Changing an antibody Fv against an Hpt domain-containing protein

The target was an Hpt domain-containing protein from an Anaerolineales bacterium: MTEIMQELTGIGDRTPDEPLDFGRLTQTLGNELVEQLPFLLGSLLDEVPVQMSQIGYAIKADAWPEGVRMAHGLKGTSRWFAADALELAALELEEACRVENLHAAERGLLKVKLEAARLREWLERYTAHS

The starting Fv, numbered sequentially along each chain, was: VH: EVQLVESGGGLVQPGGSLRLSCAASGLTLSDYYMRWVRQAPGKGLEWVSLIDGSGSTWYADSVKGRFIISRHNSKNILYLQMNSLRAEDTAVYFCAREGPRDIMDVWGQGTAVTVSA VL: DIQLTQSPSFLSASVGDRVTITCRASQGIIIFLAWYQQKPGRAPKLLIYAATKLQSGVPSRFSGSGSGTVFTLTISSLQPEDFATYYCQQFKYDPWTFGQGTKLEIK

This is the structural model for those sequences.
């Protein structure tokens, strides 16, 4: 049995490195939407590179309020899918934009990129075993 | 009990000004994104303005340059200063809290603004 | 801006009927759609959030479904207090936008 099957068999149970709290996701979305998870979470993840590019452009153009608003949206979306690590990265990015700290915003963008990649790998494994 | 109460609406001539107030109880305004939403008589809902906890503000294109959203933290009151009013600004104005789920979950009762000669 | 189009714009129905209101978004909004009820002279009241989640205190005869671009609000057995105008609202993209409304009247 693969390591992925072991990580996915415990609804409401998760490992320390899991990018998504599946138990809380199921409680939040309900079974009907969880059946659509590859489509819904896939749609979220497909948008992240575009959102990061838009935030990066806003920062370089000194449009910090635009960066705040876009990071806020990513944070909210991540929360709905119980993607705590991505949510935290988006929160840090939002705060960095609010205080107009370029270095913190660039670190936040890197964290968003990394956590989105972890979540995408999780989704690929989830979809492959469903 | 969480409550938002708008006031300051009334009848005003085109080109005039009004300041709307939204008094909050049971919540601290600076913890939330706060919004103004308006509804013209017999029409749908339209977003007007937004302020976040740090004081950053956003406006609908139809009101940019004429309306100013602001907040008095110690009084816990949200304001909408409306200048250069036009007939199309005639509406009931609601304040609303963007709650922890990023949705407008608490609304005030609304205050009516009529812009007429 | 995301355009939300509700259908029908006007609906006449009797107490006890099952009614369905559709909201279509001009682009995908995943699950980030809310439904509101508004009675004359009153503020909008949140019914459904995140496409399918029933707000606390809202009767179970209300339900929401859909994802992506097409969403529905269903009232399973219409009650006298349900005659109102219903709005969908997307909260995925700024600016947040509302549907034009569906007025539900007694037949």

Every structure and every effect on binding described here was predicted by computation, not measured.

The first variant was light I30N/A50W. In the parent, light Ile30 lay against target Leu40, Ser43, Leu44 and Phe81, and light Ala50 against target Trp80. Predicted affinity was lower, so the parent stayed. Asn30 hydrogen-bonded to target Ser43 and the Leu40 backbone but left Phe81, while Trp50 touched target Thr28 and Trp80. A polar amide may have suited the largely hydrophobic patch poorly, or the bulky indole may have disturbed its neighbours.

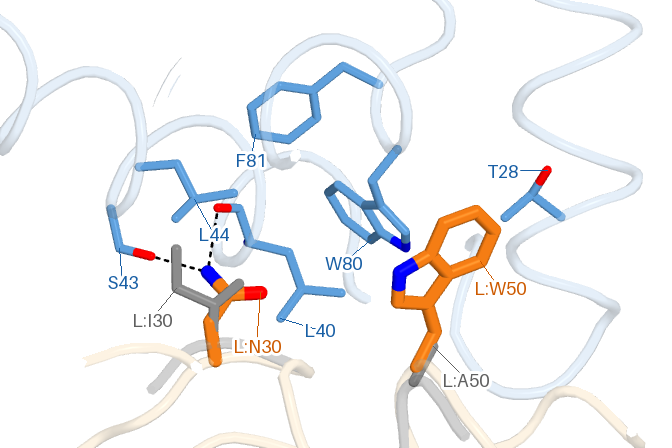
Light I30N/A50W near target Leu40, Ser43, Leu44 and Trp80, with old side chains gray, new ones orange and target residues blue. In every panel, a dashed line is a polar contact in that particular model; the text goes by what most predictions agree on, which may be fewer bonds.

Heavy R101Y replaced a CDR-H3 arginine that rested on target Trp80. The change was expected to reduce affinity and was set aside. Tyr101 contacted target Arg79 and Trp80 and made a backbone hydrogen bond to the latter, but heavy Tyr33 lost its hydrogen bond to target Arg98. That loss may have outweighed the local gains.

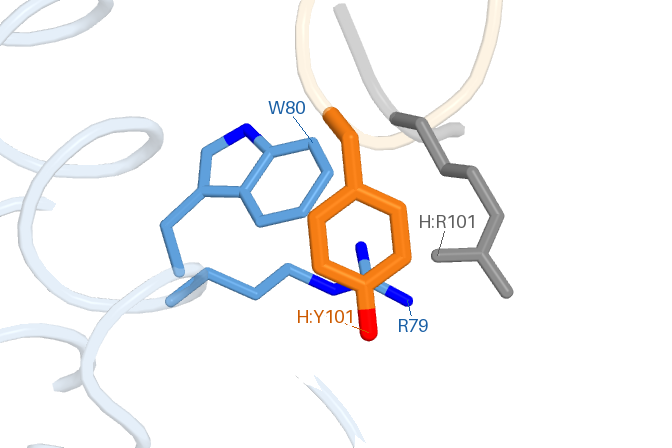
Heavy R101Y beside target Arg79 and Trp80.

Heavy P100E came with light K53L. Heavy Pro100 made a backbone hydrogen bond to target Arg79, and light Lys53, in CDR-L2, bonded to the backbone of target Gln27 and Thr28. The pair was predicted to boost binding greatly, and this variant became the parent. Glu100 kept the backbone bond, while Leu53 traded the lysine's polar contacts for packing against target Trp80. An acid near an arginine and a leucine against an indole were both plausible benefits, but neither was tested alone.

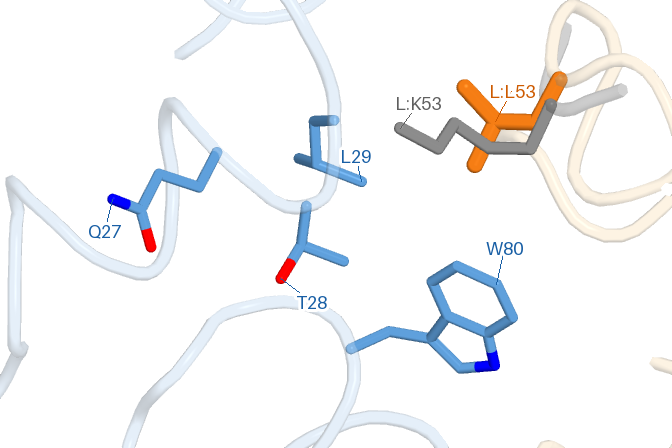
Light K53L with target Gln27, Thr28, Leu29 and Trp80.

Light I30V/I31N altered adjacent CDR-L1 residues. Both isoleucines touched target Leu40 and Phe81, with Ile30 also reaching target Ser43 and Leu44, and Ile31 target Leu33. Predicted affinity was much lower, and the changes were dropped. The complex could not be modelled reliably, leaving the new contacts unknown. Shortening one side chain and making the other polar probably weakened the cover over this hydrophobic patch.

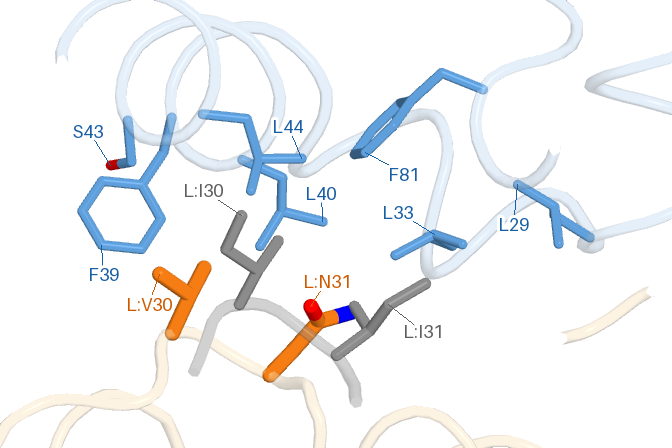
Light I30V/I31N with target Leu33, Leu40, Leu44 and Phe81.

The next variant combined heavy E98Y with light D94T. Heavy Glu98 only grazed target His72, whereas light Asp94, in CDR-L3, formed a salt bridge with target Arg69. These changes were predicted to diminish binding sharply and were not kept. No trustworthy arrangement of the complex emerged. Removing acidic groups near Arg69 was one possible cause, and crowding by the tyrosine another.

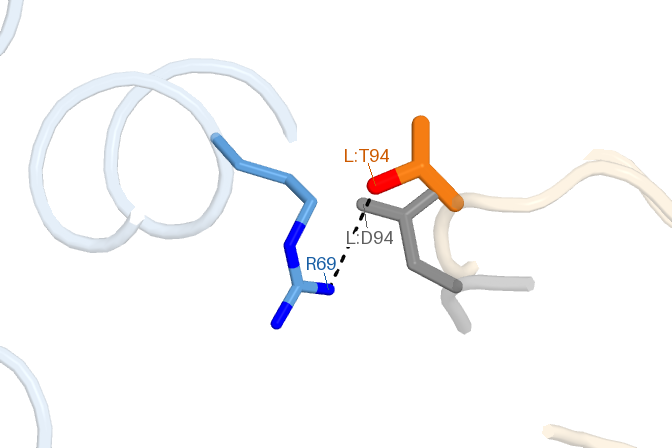
Light D94T beside target Arg69.

Heavy S56I changed a CDR-H2 serine that only just reached target Arg98. Predicted affinity was higher, making this variant the parent. Ile56 packed against target Pro65 and Arg98. Nearby, heavy Tyr33 lost hydrogen bonds to target His72 and Glu94 but met Arg69, and heavy Asp102 gained a bond to His72. The larger side chain probably helped by covering the proline ring and the aliphatic part of the arginine.

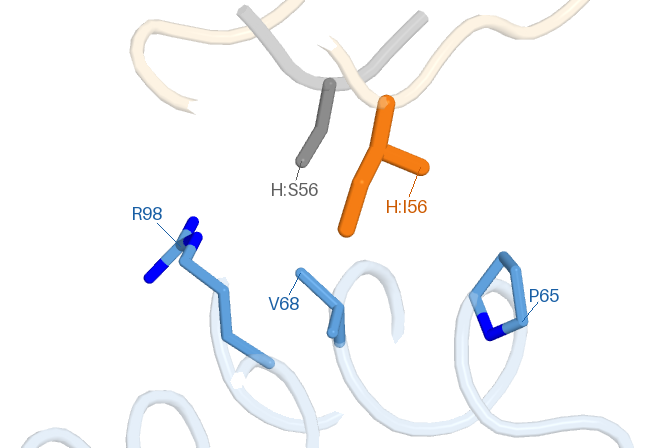
Heavy S56I with target Pro65, Val68 and Arg98.

Light F32Y/Y93R replaced two aromatic residues. Light Phe32 sat against target Thr77, Trp80 and Phe81, and light Tyr93 both touched and hydrogen-bonded to target Glu47. The combination was expected to reduce affinity substantially, so the parent remained. Tyr32 bonded to Thr77 but no longer packed against Phe81, and Arg93 scarcely met Glu47 despite its opposite charge. Either a hydroxyl in a hydrophobic site or the weakened Glu47 contact could have been responsible.

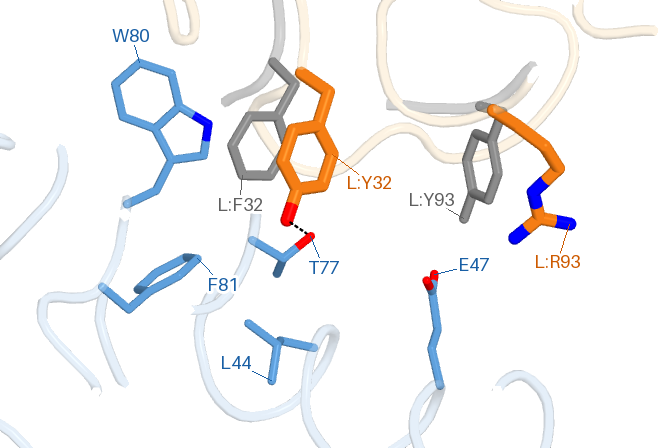
Light F32Y/Y93R with target Glu47, Thr77, Trp80 and Phe81.

Heavy R101Y was then paired with light K92F. Heavy Arg101 lay on target Trp80 and made a backbone hydrogen bond to it, while light Lys92 formed a salt bridge with target Glu47. Together the changes were expected to enhance affinity, and both passed into the parent. Tyr101 kept the Trp80 contacts and added target Thr28 and Arg79. Phe92 exchanged the salt bridge for packing against target Glu47 and Thr77, and heavy Tyr33 regained its bond to target Glu94, although light Ile30 and Ile31 left target Phe81. Exposed salt bridges often contribute little, so a ring may have served better at light position 92. R101Y alone had fared poorly, but in a different parent, so the credit could not be assigned.

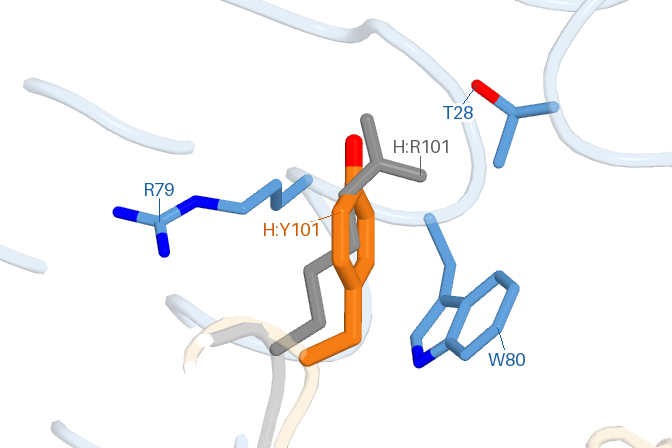
Heavy R101Y with target Thr28, Arg79 and Trp80.

Light A50S/F92T introduced small hydroxyl-bearing side chains where Ala50 touched target Trp80 and Phe92 touched target Glu47 and Thr77. Predicted affinity was far lower, and neither change was retained. Ser50 still met Trp80, but Thr92 made no lasting contact with the target. Loss of the ring's packing was the most visible explanation, though added polarity beside Trp80 may also have cost something.

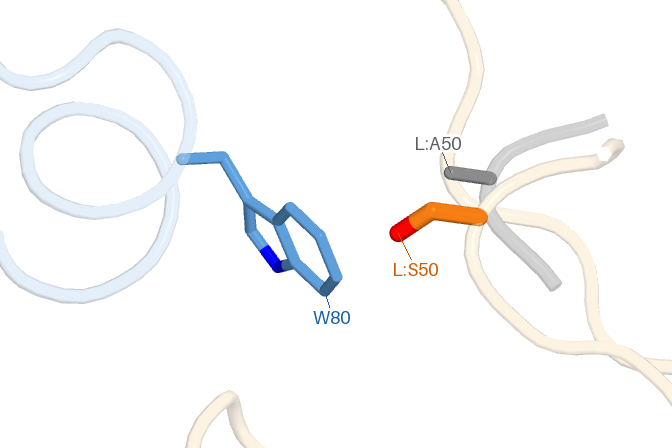
Light A50S beside target Trp80.

In light T52V/Y93K, the original Thr52 brushed target Glu32 and Leu33, and Tyr93 hydrogen-bonded to target Glu47 while resting on Gln51. Predicted affinity was about the same, and the parent stood. Val52 packed against Leu33, and Lys93 formed a salt bridge with Glu47 but lacked the Gln51 contact. The changes may each have been neutral, or may have offset one another.

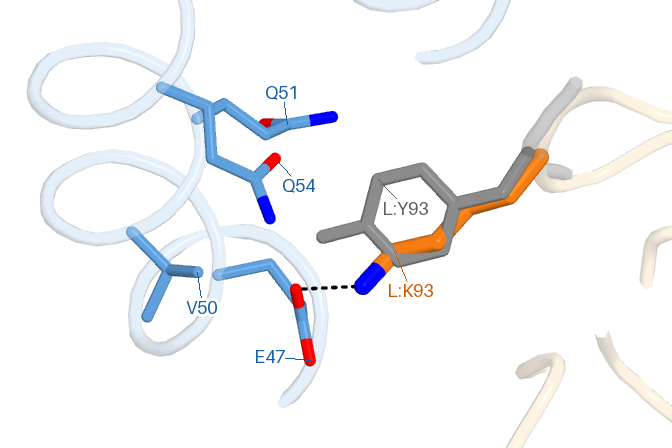
Light Y93K with target Glu47, Val50, Gln51 and Gln54.

Light W96D replaced a CDR-L3 tryptophan that had only marginal contact with target Arg69. It was predicted to diminish binding and was discarded. Asp96 likewise hardly reached Arg69 and formed no salt bridge. Heavy Tyr33 lost its packing against that arginine, though heavy Glu98 gained a hydrogen bond to target His72. The tryptophan may have mattered by supporting neighbouring loops.

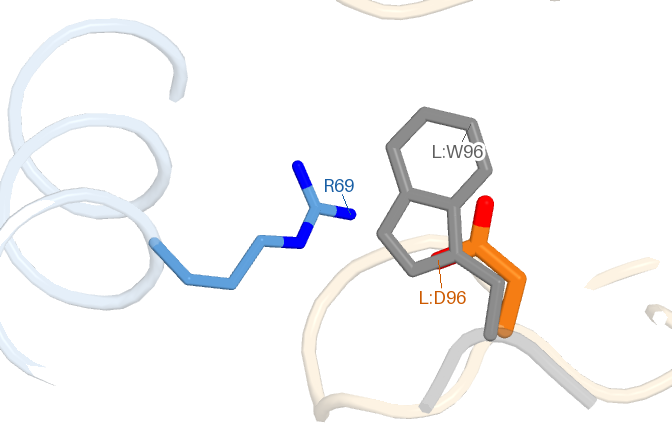
Light W96D with target Arg69.

Heavy Y33W enlarged a CDR-H1 residue that lay against target Arg69 and His72 and hydrogen-bonded to target Glu94 and Arg98. The change left predicted affinity essentially unaltered and was not adopted. Trp33 lost those bonds, kept the packing and added target Val68. Heavy Glu98 swapped a salt bridge with Arg69 for a hydrogen bond to His72. Extra nonpolar contact seemed to balance the polar losses.

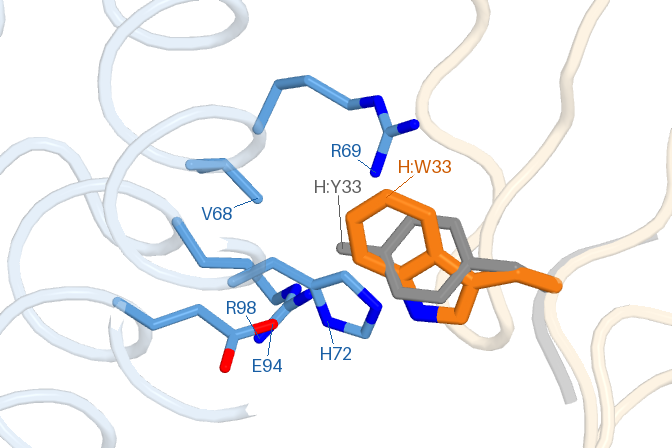
Heavy Y33W among target Val68, Arg69, His72, Glu94 and Arg98.

Heavy Y33W was also tried with light T52V, starting from the same Tyr33 contacts and the faint contact of Thr52 with target Glu32 and Leu33. Again no clear effect on affinity was expected, and the parent was kept. Trp33 lay against target Val68, Arg69 and His72, and Val52 against target Leu33. Since Y33W alone had been neutral, the valine's contact apparently added little.

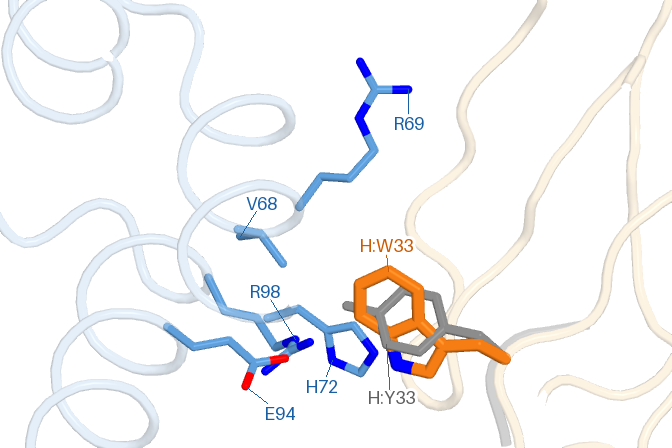
Heavy Y33W in this variant, with target Val68, Arg69, His72, Glu94 and Arg98.

Light I30Y put an aromatic ring where isoleucine touched target Leu40, Ser43 and Leu44. This single change was predicted to diminish binding severely and was rejected. Tyr30 hydrogen-bonded to target Glu47 but left Leu40. Light Phe32 also lost target Phe81, and light Phe92 shifted from target Thr77 to Leu44. The ring was probably too large for the site, disrupting more packing than a hydrogen bond could repay.

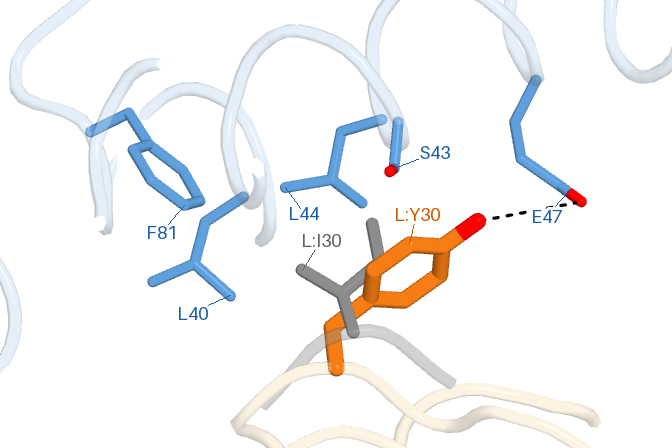
Light I30Y with target Leu40, Ser43, Leu44, Glu47 and Phe81.

Heavy D102R was combined with light L53M. Heavy Asp102 touched and hydrogen-bonded to target His72, and light Leu53 lay against target Leu29 and Trp80. Predicted affinity hardly moved, so the parent stayed. Arg102 lost the hydrogen bond but extended along target His72, Gly73 and Gly76, while Met53 only skimmed target Thr28 and Leu29. Broader contact at one site may have compensated for looser contact at the other.

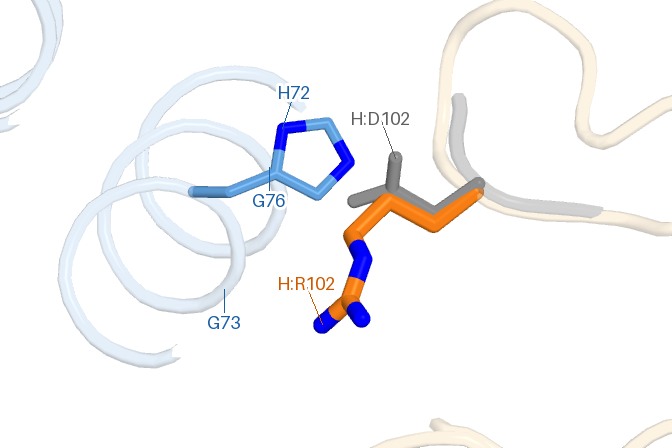
Heavy D102R with target His72, Gly73 and Gly76.

The best design overall carried heavy S56I/P100E/R101Y and light K53L/K92F, with a confidently modelled interface and much higher predicted affinity than the start. Its sequence was: VH: EVQLVESGGGLVQPGGSLRLSCAASGLTLSDYYMRWVRQAPGKGLEWVSLIDGSGITWYADSVKGRFIISRHNSKNILYLQMNSLRAEDTAVYFCAREGEYDIMDVWGQGTAVTVSA VL: DIQLTQSPSFLSASVGDRVTITCRASQGIIIFLAWYQQKPGRAPKLLIYAATLLQSGVPSRFSGSGSGTVFTLTISSLQPEDFATYYCQQFFYDPWTFGQGTKLEIK

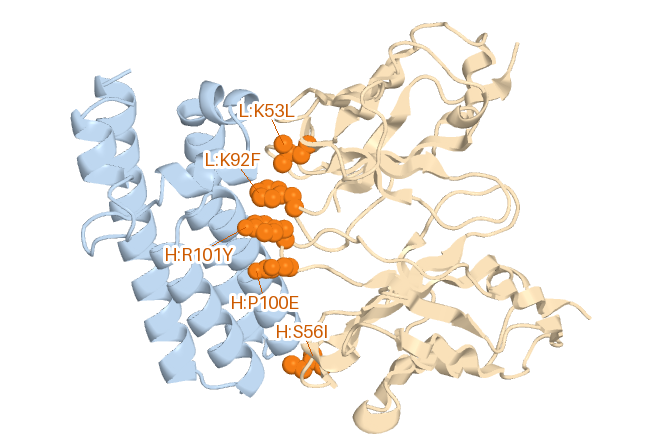
The whole final complex, with the target pale blue, the binder pale orange and side chains that differ from the start as orange spheres.

The predictions favored hydrophobic cover over target Trp80 and the neighbouring patch of Leu33, Leu40, Leu44 and Phe81. Light Phe32, Tyr49, Ala50 and Leu53 and heavy Tyr101 surrounded the tryptophan, while branched aliphatic residues at light positions 30 and 31 covered the leucines. The best design also had an aromatic ring at light position 92 against target Glu47 and Thr77, and an isoleucine at heavy position 56 against target Pro65.

Around that packing, the favored design met the target's arginines with acids: light Asp94 and heavy Glu98 at Arg69, heavy Glu100 at Arg79, and heavy Asp52 at Arg98. Heavy position 33 accepted tyrosine or tryptophan, and light position 93 appeared to accept tyrosine or lysine as a partner for target Glu47. The predictions disfavored tyrosine at light position 30 and aspartate at light position 96. They also disfavored, though only within paired changes, more polar residues at light positions 30 to 32, a small residue at light position 92, and removal of the acids facing target Arg69. A new hydrogen bond was generally a poor trade in these models when it came at the expense of hydrophobic packing.